Scientist: Our target is the RNA-binding protein KhpA from Staphylococcaceae: MEKLIQTIIVPLVDYPENINISKDEQDSSITFSIDVHEEDVGRIIGKKGRMIKAIRTIVSGSMNEHGKKVFVEVN

The starting binder is an antibody Fv: VH: EVQLVQSGAEVKKPGESLKISCKGSGYTFTRHFIGWVRQMPGKGLEWMGIIYPKYSITRYSPSFQGQVTISADKSITTAYLQWSSLKASDTAMYYCARGENYDILRYWGQGTLVTVSS VL: DIVMTQTPLSSPVTLGQPASISCRSSQSLPELADNYALSWLQQRPGQPPRLLIYDSNNRASGVPDRFSGSGAGTDFTLKISRVEAEDVGVYYCMQNLEDPNTFGGGTKVEIK

The predicted pose of the binder on its target:
């Protein structure tokens, strides 16, 4: 999942070296935290918020093989 | 436990300024967007805008752009909604809400009633 | 802006009976990974809104399984399988596809 998120984000940013994706796995959920350069936050959000909403929807809809709910946060 | 605690009710006159607050606790404040939602008396809900507190990046609904200011002070984990000159039509309940997965509004403040009467 | 239209405006229901609330969007909400960007909120009298359903059909943590969401495209439904006294309030749909997020006008559920 981290590699999928990174693959989506790398082409969108000016500072790919600042991408950091961390995972926090709990009993019933997994949260992925996306950290990018300050100048890239607007690119991750996208026009009218559609980029980050699409990322969230793809990730949330893809219940992992452990049956846990998946959440995405921008740091 | 995630909590959003809003400032108390306000009674104001048209033309006065106002800044109401939303203090977050129980989570890392800079990791989540905070949204503001208006509910006029007896009416439904209206999305006003959001702020990303880490960098103070804001997005407004077109209906509220230029009408209010959304801001945050991350050192005290507090978001703000501000008017420079209140109108009677600003009378409403105002909620802050913390986004989960950007804009899924899972955690809500208790609301701040603003009454503006001439 | 995407306009969200709810029906009915009011839904008086006998305790223990089902309730069904419809929400229609002015634009098709695209399917992404078997989900739609659509939330349902509950507002009990005198309380702030509470998230019930996100991404069209996912119950939020702590929401009883008598609440379910379904739908596709422009048409979405919230169902309460057995209405309880605590379910009295106003229910709102909300699209999460684009800024500004927009809400339906609300549906009041009340006990008759």

Where do they meet?

Colleague: The antibody covers a hydrophobic patch around Val41 and Ile45, a basic stretch including Arg50, Lys53 and Arg56, and the strand from Phe71 to Val74. All structures and binding outcomes here are computational estimates, not measurements. Antibody residues carry H: or L: for the heavy or light chain, and target residues have no prefix. Numbering is sequential along each chain.

Scientist: Each step builds on the running best, initially the starting design. What does L:N96P + L:N101Q do?

Colleague: The pair is predicted to be very damaging. In CDR-L3, L:Asn96 grazes Lys53 and Arg56, while L:Asn101 hydrogen-bonds to Lys53. The variant has no reliable placement on the target. Proline may distort the loop, or the longer glutamine may misplace the bond, but their effects can't be separated.

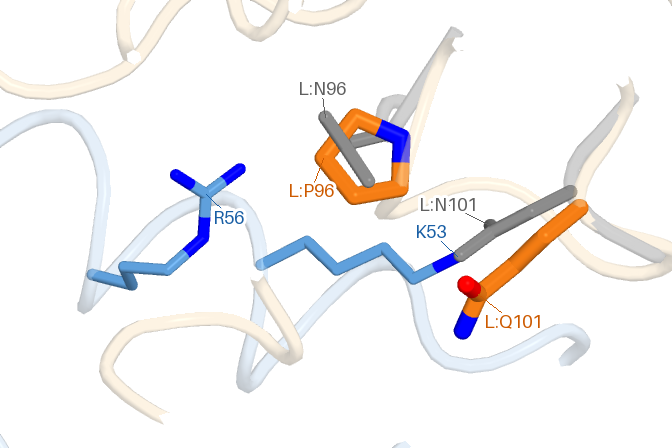
L:N96P + L:N101Q overlaid on the earlier pose near Lys53 and Arg56, with old side chains gray, new ones orange and target residues blue. Each close-up shows one of several predicted models, with close polar atoms joined by dashes; the text counts only contacts that most of the models share.

Scientist: What about H:Y52D, in CDR-H2?

Colleague: That variant is expected to be a much weaker binder. The tyrosine lies against Val41, Val74 and Asn75 and hydrogen-bonds to the backbone of the latter two. With aspartate, the binding arrangement becomes uncertain. A short, charged side chain probably can't replace a ring that covers valines.

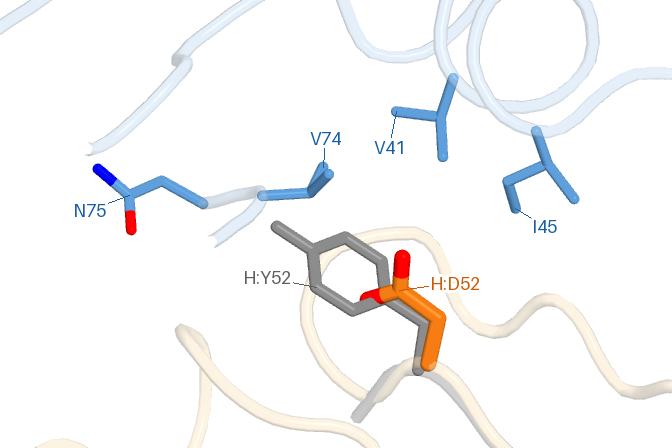
H:Y52D overlaid on the earlier pose beside Val41, Ile45, Val74 and Asn75.

Scientist: And L:D55G + L:R59S, in CDR-L2?

Colleague: Together they are expected to reduce affinity sharply. L:Asp55 forms a salt bridge with Arg56, whereas L:Arg59 has no consistent partner. No dependable complex emerges afterward. Losing the charge pair is a plausible cause, though neither edit is tested alone.

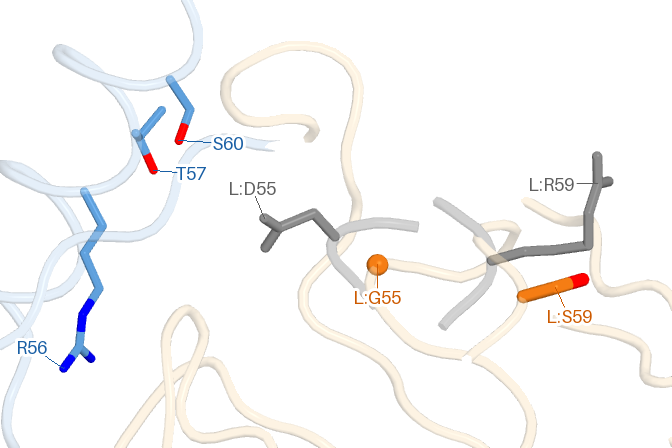
L:D55G + L:R59S with Arg56, Thr57 and Ser60.

Scientist: How does H:R31G fare in CDR-H1?

Colleague: It is predicted to be tolerated, with no real gain, so it isn't kept. Arginine rests against Asn75, while glycine only skims Glu73, Val74 and Asn75. Elsewhere, L:Glu98 gains a salt bridge to Lys48. The long side chain appears dispensable.

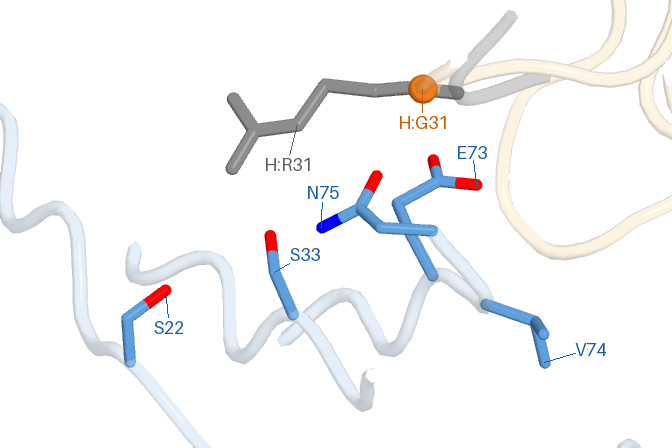
H:R31G near Glu73, Val74 and Asn75.

Scientist: What comes of H:Y52F + L:E31L?

Colleague: This variant is predicted to bind more tightly and becomes the running best. Phenylalanine gives up tyrosine's hydrogen bonds but stays against Val74 and Asn75, suggesting that the ring matters more than the hydroxyl. In CDR-L1, neither L:Glu31 nor L:Leu31 steadily touches the target. The contacts don't explain the gain, and neither edit can take sole credit.

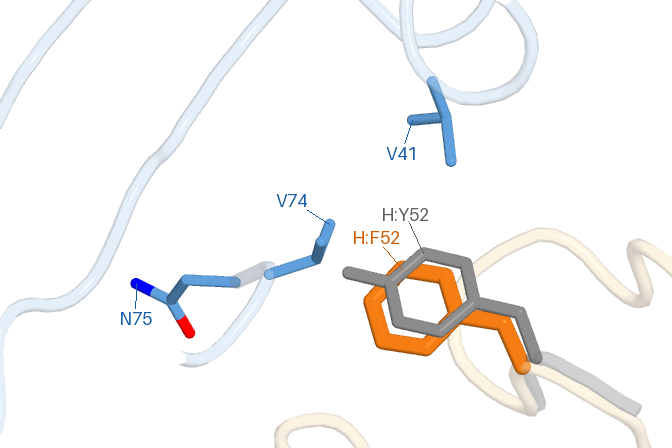
H:Y52F beside Val41, Val74 and Asn75.

Scientist: On that background, what does L:N96P + L:L97M do?

Colleague: It is predicted to bind far more weakly, with no trustworthy placement. In the running best, the backbone of L:Asn96 hydrogen-bonds to Lys53, and L:Leu97 brushes Lys48, Arg50 and Lys53. Both steps containing L:Pro96 fare badly, so its rigid backbone may not suit CDR-L3, although each includes another edit.

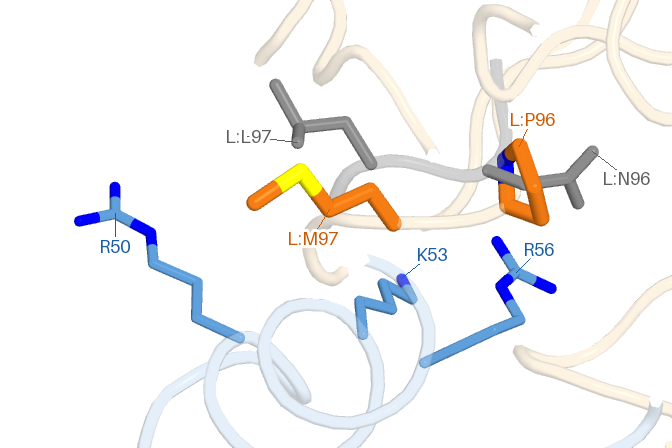
L:N96P + L:L97M overlaid on the earlier pose near Arg50, Lys53 and Arg56.

Scientist: What happens with H:D103Y, in CDR-H3?

Colleague: It is expected to reduce affinity greatly. The aspartate sits against Lys53 in a salt bridge. Tyrosine is bulky and neutral, so it can't supply that pairing, and the variant's contacts can't be assigned reliably.

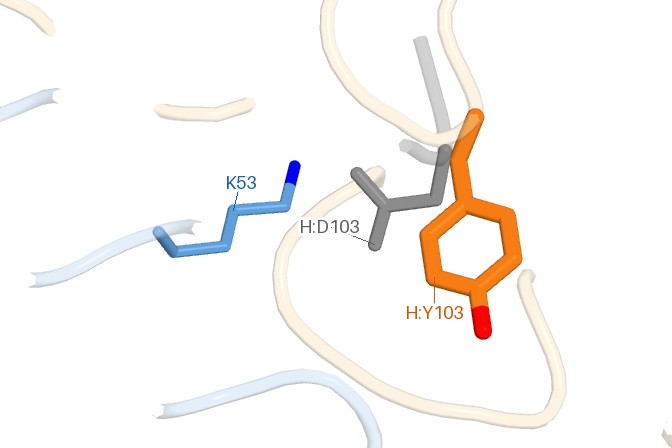
H:D103Y next to Lys53.

Scientist: And H:F33R + H:D103A?

Colleague: This pair is predicted to be severely damaging, leaving the complex poorly defined. H:Phe33, in CDR-H1, covers Ile45, and arginine would bring charge to that nonpolar spot. Alanine removes the salt bridge to Lys53. Either could be responsible, though both replacements of H:Asp103 fit a need for its charge.

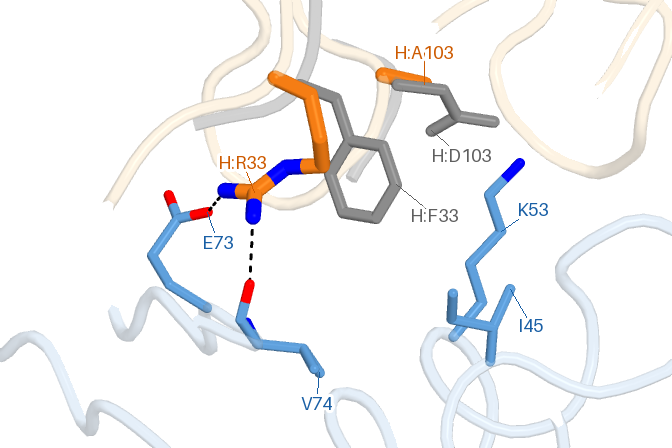
H:F33R + H:D103A with Ile45, Lys53, Glu73 and Val74.

Scientist: What about the neighboring edit H:Y102D?

Colleague: The result is expected to be a far weaker binder. The CDR-H3 tyrosine nestles against Ile45, Gly49, Ile52 and Lys53, while aspartate yields no convincing fit. Even with a lysine nearby, this position seems to need a broad nonpolar surface more than a negative charge.

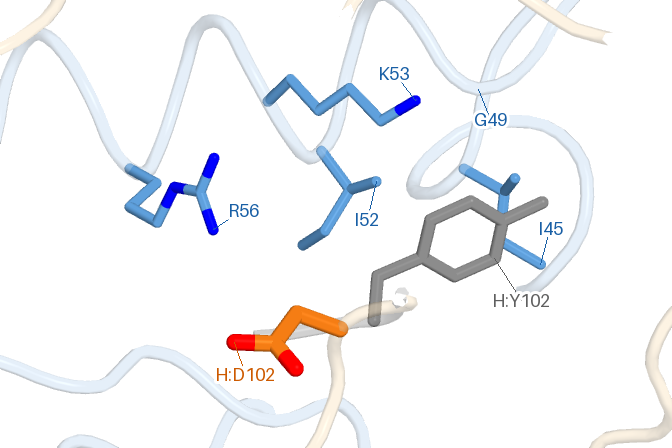
H:Y102D overlaid on the earlier pose among Ile45, Gly49, Ile52, Lys53 and Arg56.

Scientist: How does L:A37G + L:N96Q compare?

Colleague: It is predicted to bind more weakly. In CDR-L1, alanine and glycine alike only graze Arg56. In CDR-L3, the backbone hydrogen bond from L:Asn96 to Lys53 gives way to faint contact with Lys53 and Arg56. That loss may matter, as may glycine's flexibility.

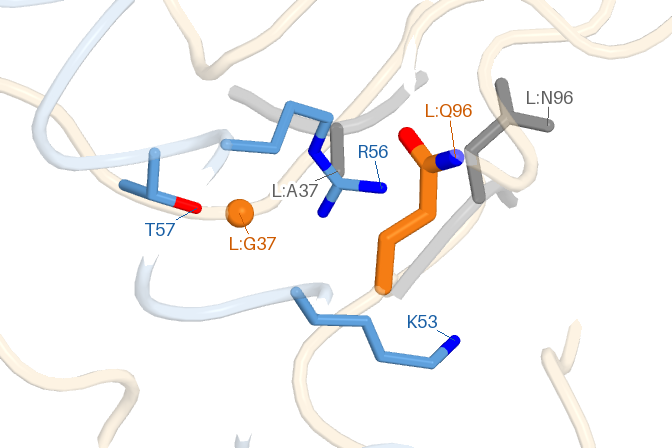
L:A37G + L:N96Q near Lys53, Arg56 and Thr57.

Scientist: And L:A37Y?

Colleague: That edit is expected to enhance affinity and joins the running best. Where alanine hardly reaches Arg56, tyrosine lies along Lys53 and hydrogen-bonds to its backbone and to Thr57. It seems to fill unused space beside the helix. Neighboring CDR-L1 residues gain contacts with Arg56, Ser60 and Lys69. These gains apparently outweigh losing the L:Asp99 salt bridge to Lys53 and some heavy-chain packing.

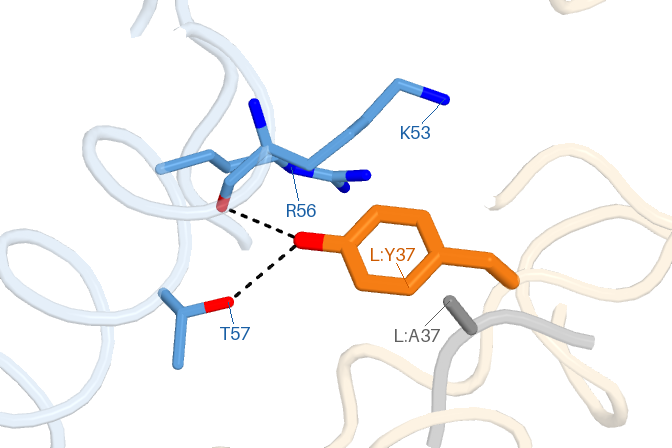
L:A37Y beside Lys53, Arg56 and Thr57.

Scientist: What does L:L97E do in CDR-L3?

Colleague: Predicted affinity is about unchanged, so leucine stays. It leans on Arg50, whereas glutamate merely brushes Lys53 without forming a salt bridge. L:Glu98 gains one with Lys48, and CDR-L1 gains some contacts while losing others. Adding an acid near basic residues seems insufficient by itself.

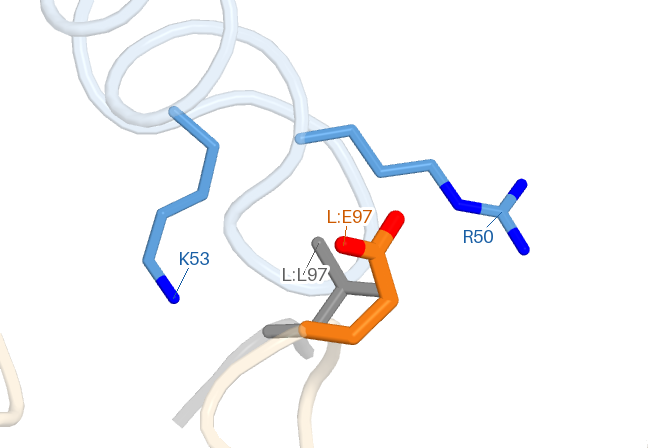
L:L97E with Arg50 and Lys53.

Scientist: What about H:R31T?

Colleague: It is predicted to be tolerated, but isn't carried forward. Arginine's hydrogen bond to Asn75 in the running best becomes simple packing with threonine. Elsewhere, H:Phe52 picks up Val41 and L:Asn35 loses its packing against Arg56. As with glycine, the position looks permissive.

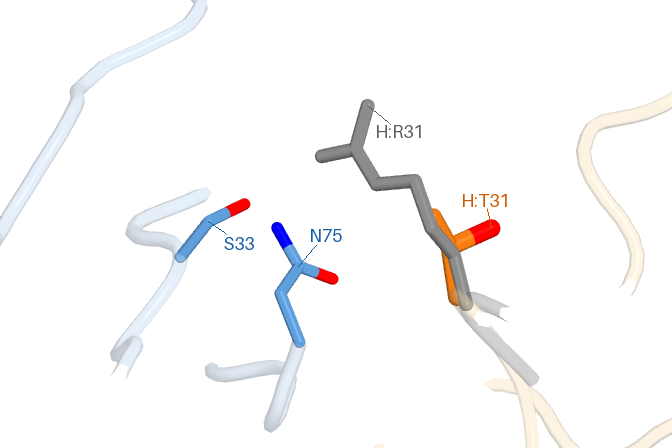
H:R31T near Ser33 and Asn75.

Scientist: How does L:Y37G turn out?

Colleague: It is expected to be a weaker binder, so tyrosine remains. Glycine loses the contacts with Lys53 and Thr57. L:Asp34 also lets go of Lys69, and L:Asn35 of Arg56 and Ser60. This suggests that the tyrosine both grips the helix and positions its own loop.

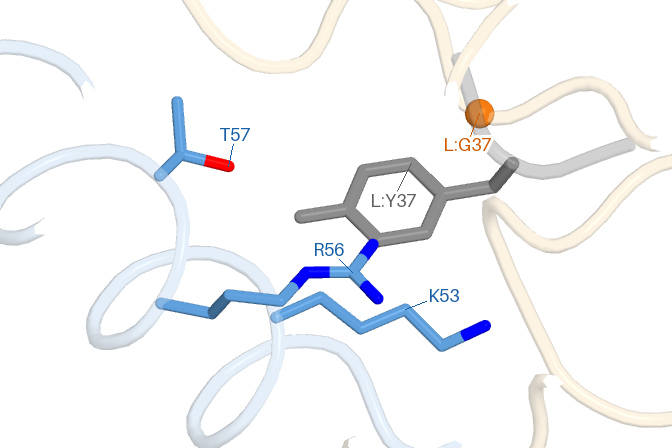
L:Y37G beside Lys53, Arg56 and Thr57.

Scientist: What does H:N101Q do in CDR-H3?

Colleague: It is predicted to be advantageous and enters the running best. Like asparagine, glutamine sits against Arg56 and Phe71, hydrogen-bonds to the Val72 backbone, and bonds through its own backbone to Glu73. It also adds a hydrogen bond to Arg56. The extra methylene probably helps its amide bridge strand and helix.

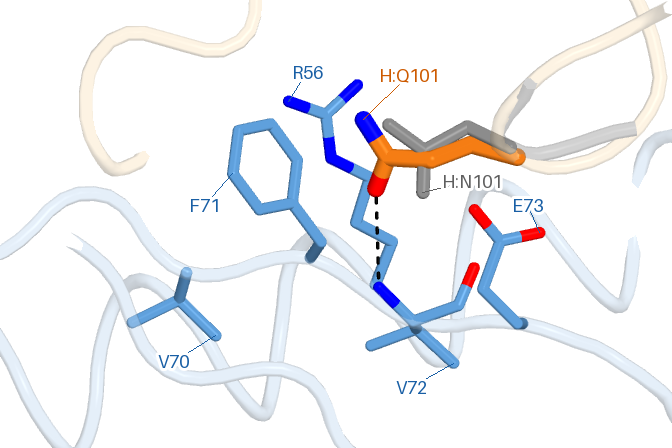
H:N101Q among Arg56, Phe71, Val72 and Glu73.

Scientist: And H:K54R, in CDR-H2?

Colleague: It is expected to leave affinity much the same, and lysine is retained. Both residues form a salt bridge with Asp35. Arginine also touches Asn75 and hydrogen-bonds to its backbone, while H:Glu100 no longer sits close to the like-charged Glu73. The contacts don't explain why this brings no gain.

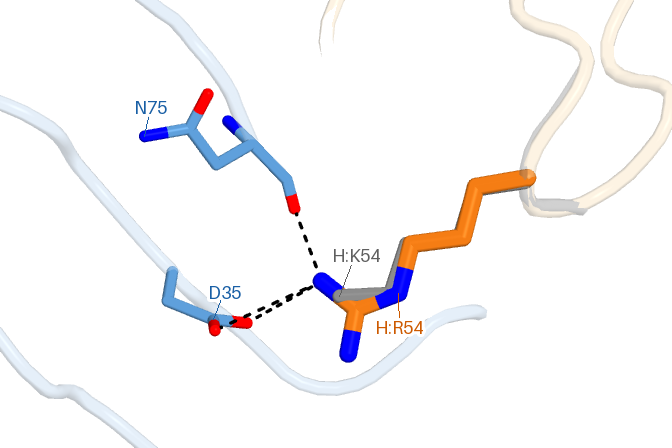
H:K54R with Asp35 and Asn75.

Scientist: Which design comes out best overall?

Colleague: The one carrying H:Y52F + H:N101Q + L:E31L + L:A37Y. It has a confidently modelled interface and is predicted to bind far more tightly than the start. Its sequence is: VH: EVQLVQSGAEVKKPGESLKISCKGSGYTFTRHFIGWVRQMPGKGLEWMGIIFPKYSITRYSPSFQGQVTISADKSITTAYLQWSSLKASDTAMYYCARGEQYDILRYWGQGTLVTVSS VL: DIVMTQTPLSSPVTLGQPASISCRSSQSLPLLADNYYLSWLQQRPGQPPRLLIYDSNNRASGVPDRFSGSGAGTDFTLKISRVEAEDVGVYYCMQNLEDPNTFGGGTKVEIK

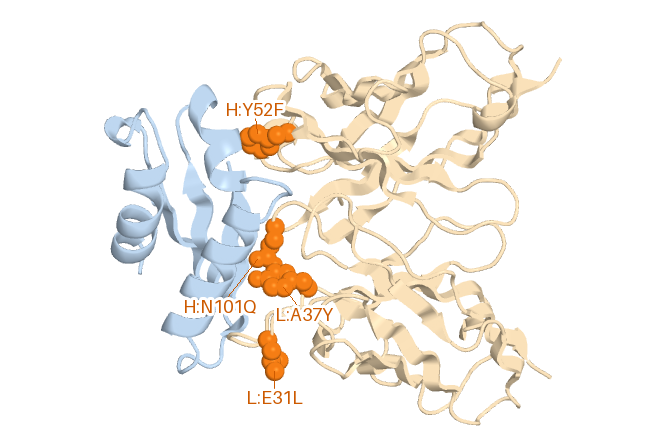
The whole final complex, with the target pale blue, the binder pale orange and side chains that differ from the start as orange spheres.

Scientist: So what does this target want from a binder?

Colleague: The predictions favor aromatic rings over its hydrophobic patch: H:Phe52 against Val41 and Val74, H:Tyr102 against Ile45 and Ile52, and probably H:Phe33 against Ile45. They also favor precisely placed acids facing the basic helix, with H:Asp103 at Lys53 and, less certainly, L:Asp55 at Arg56 and Lys69.

Hydrogen-bonding side chains appear to need enough reach, as with L:Tyr37 toward Lys53 and Thr57, and H:Gln101 between Arg56 and Val72. There seems to be more freedom at H:Arg31 and L:Leu97, and either lysine or arginine can face Asp35.

The predictions argue against swapping the central rings for charged residues, removing the paired acids or shrinking L:Tyr37. Proline in place of L:Asn96 also looks risky, though that evidence comes only from combined edits.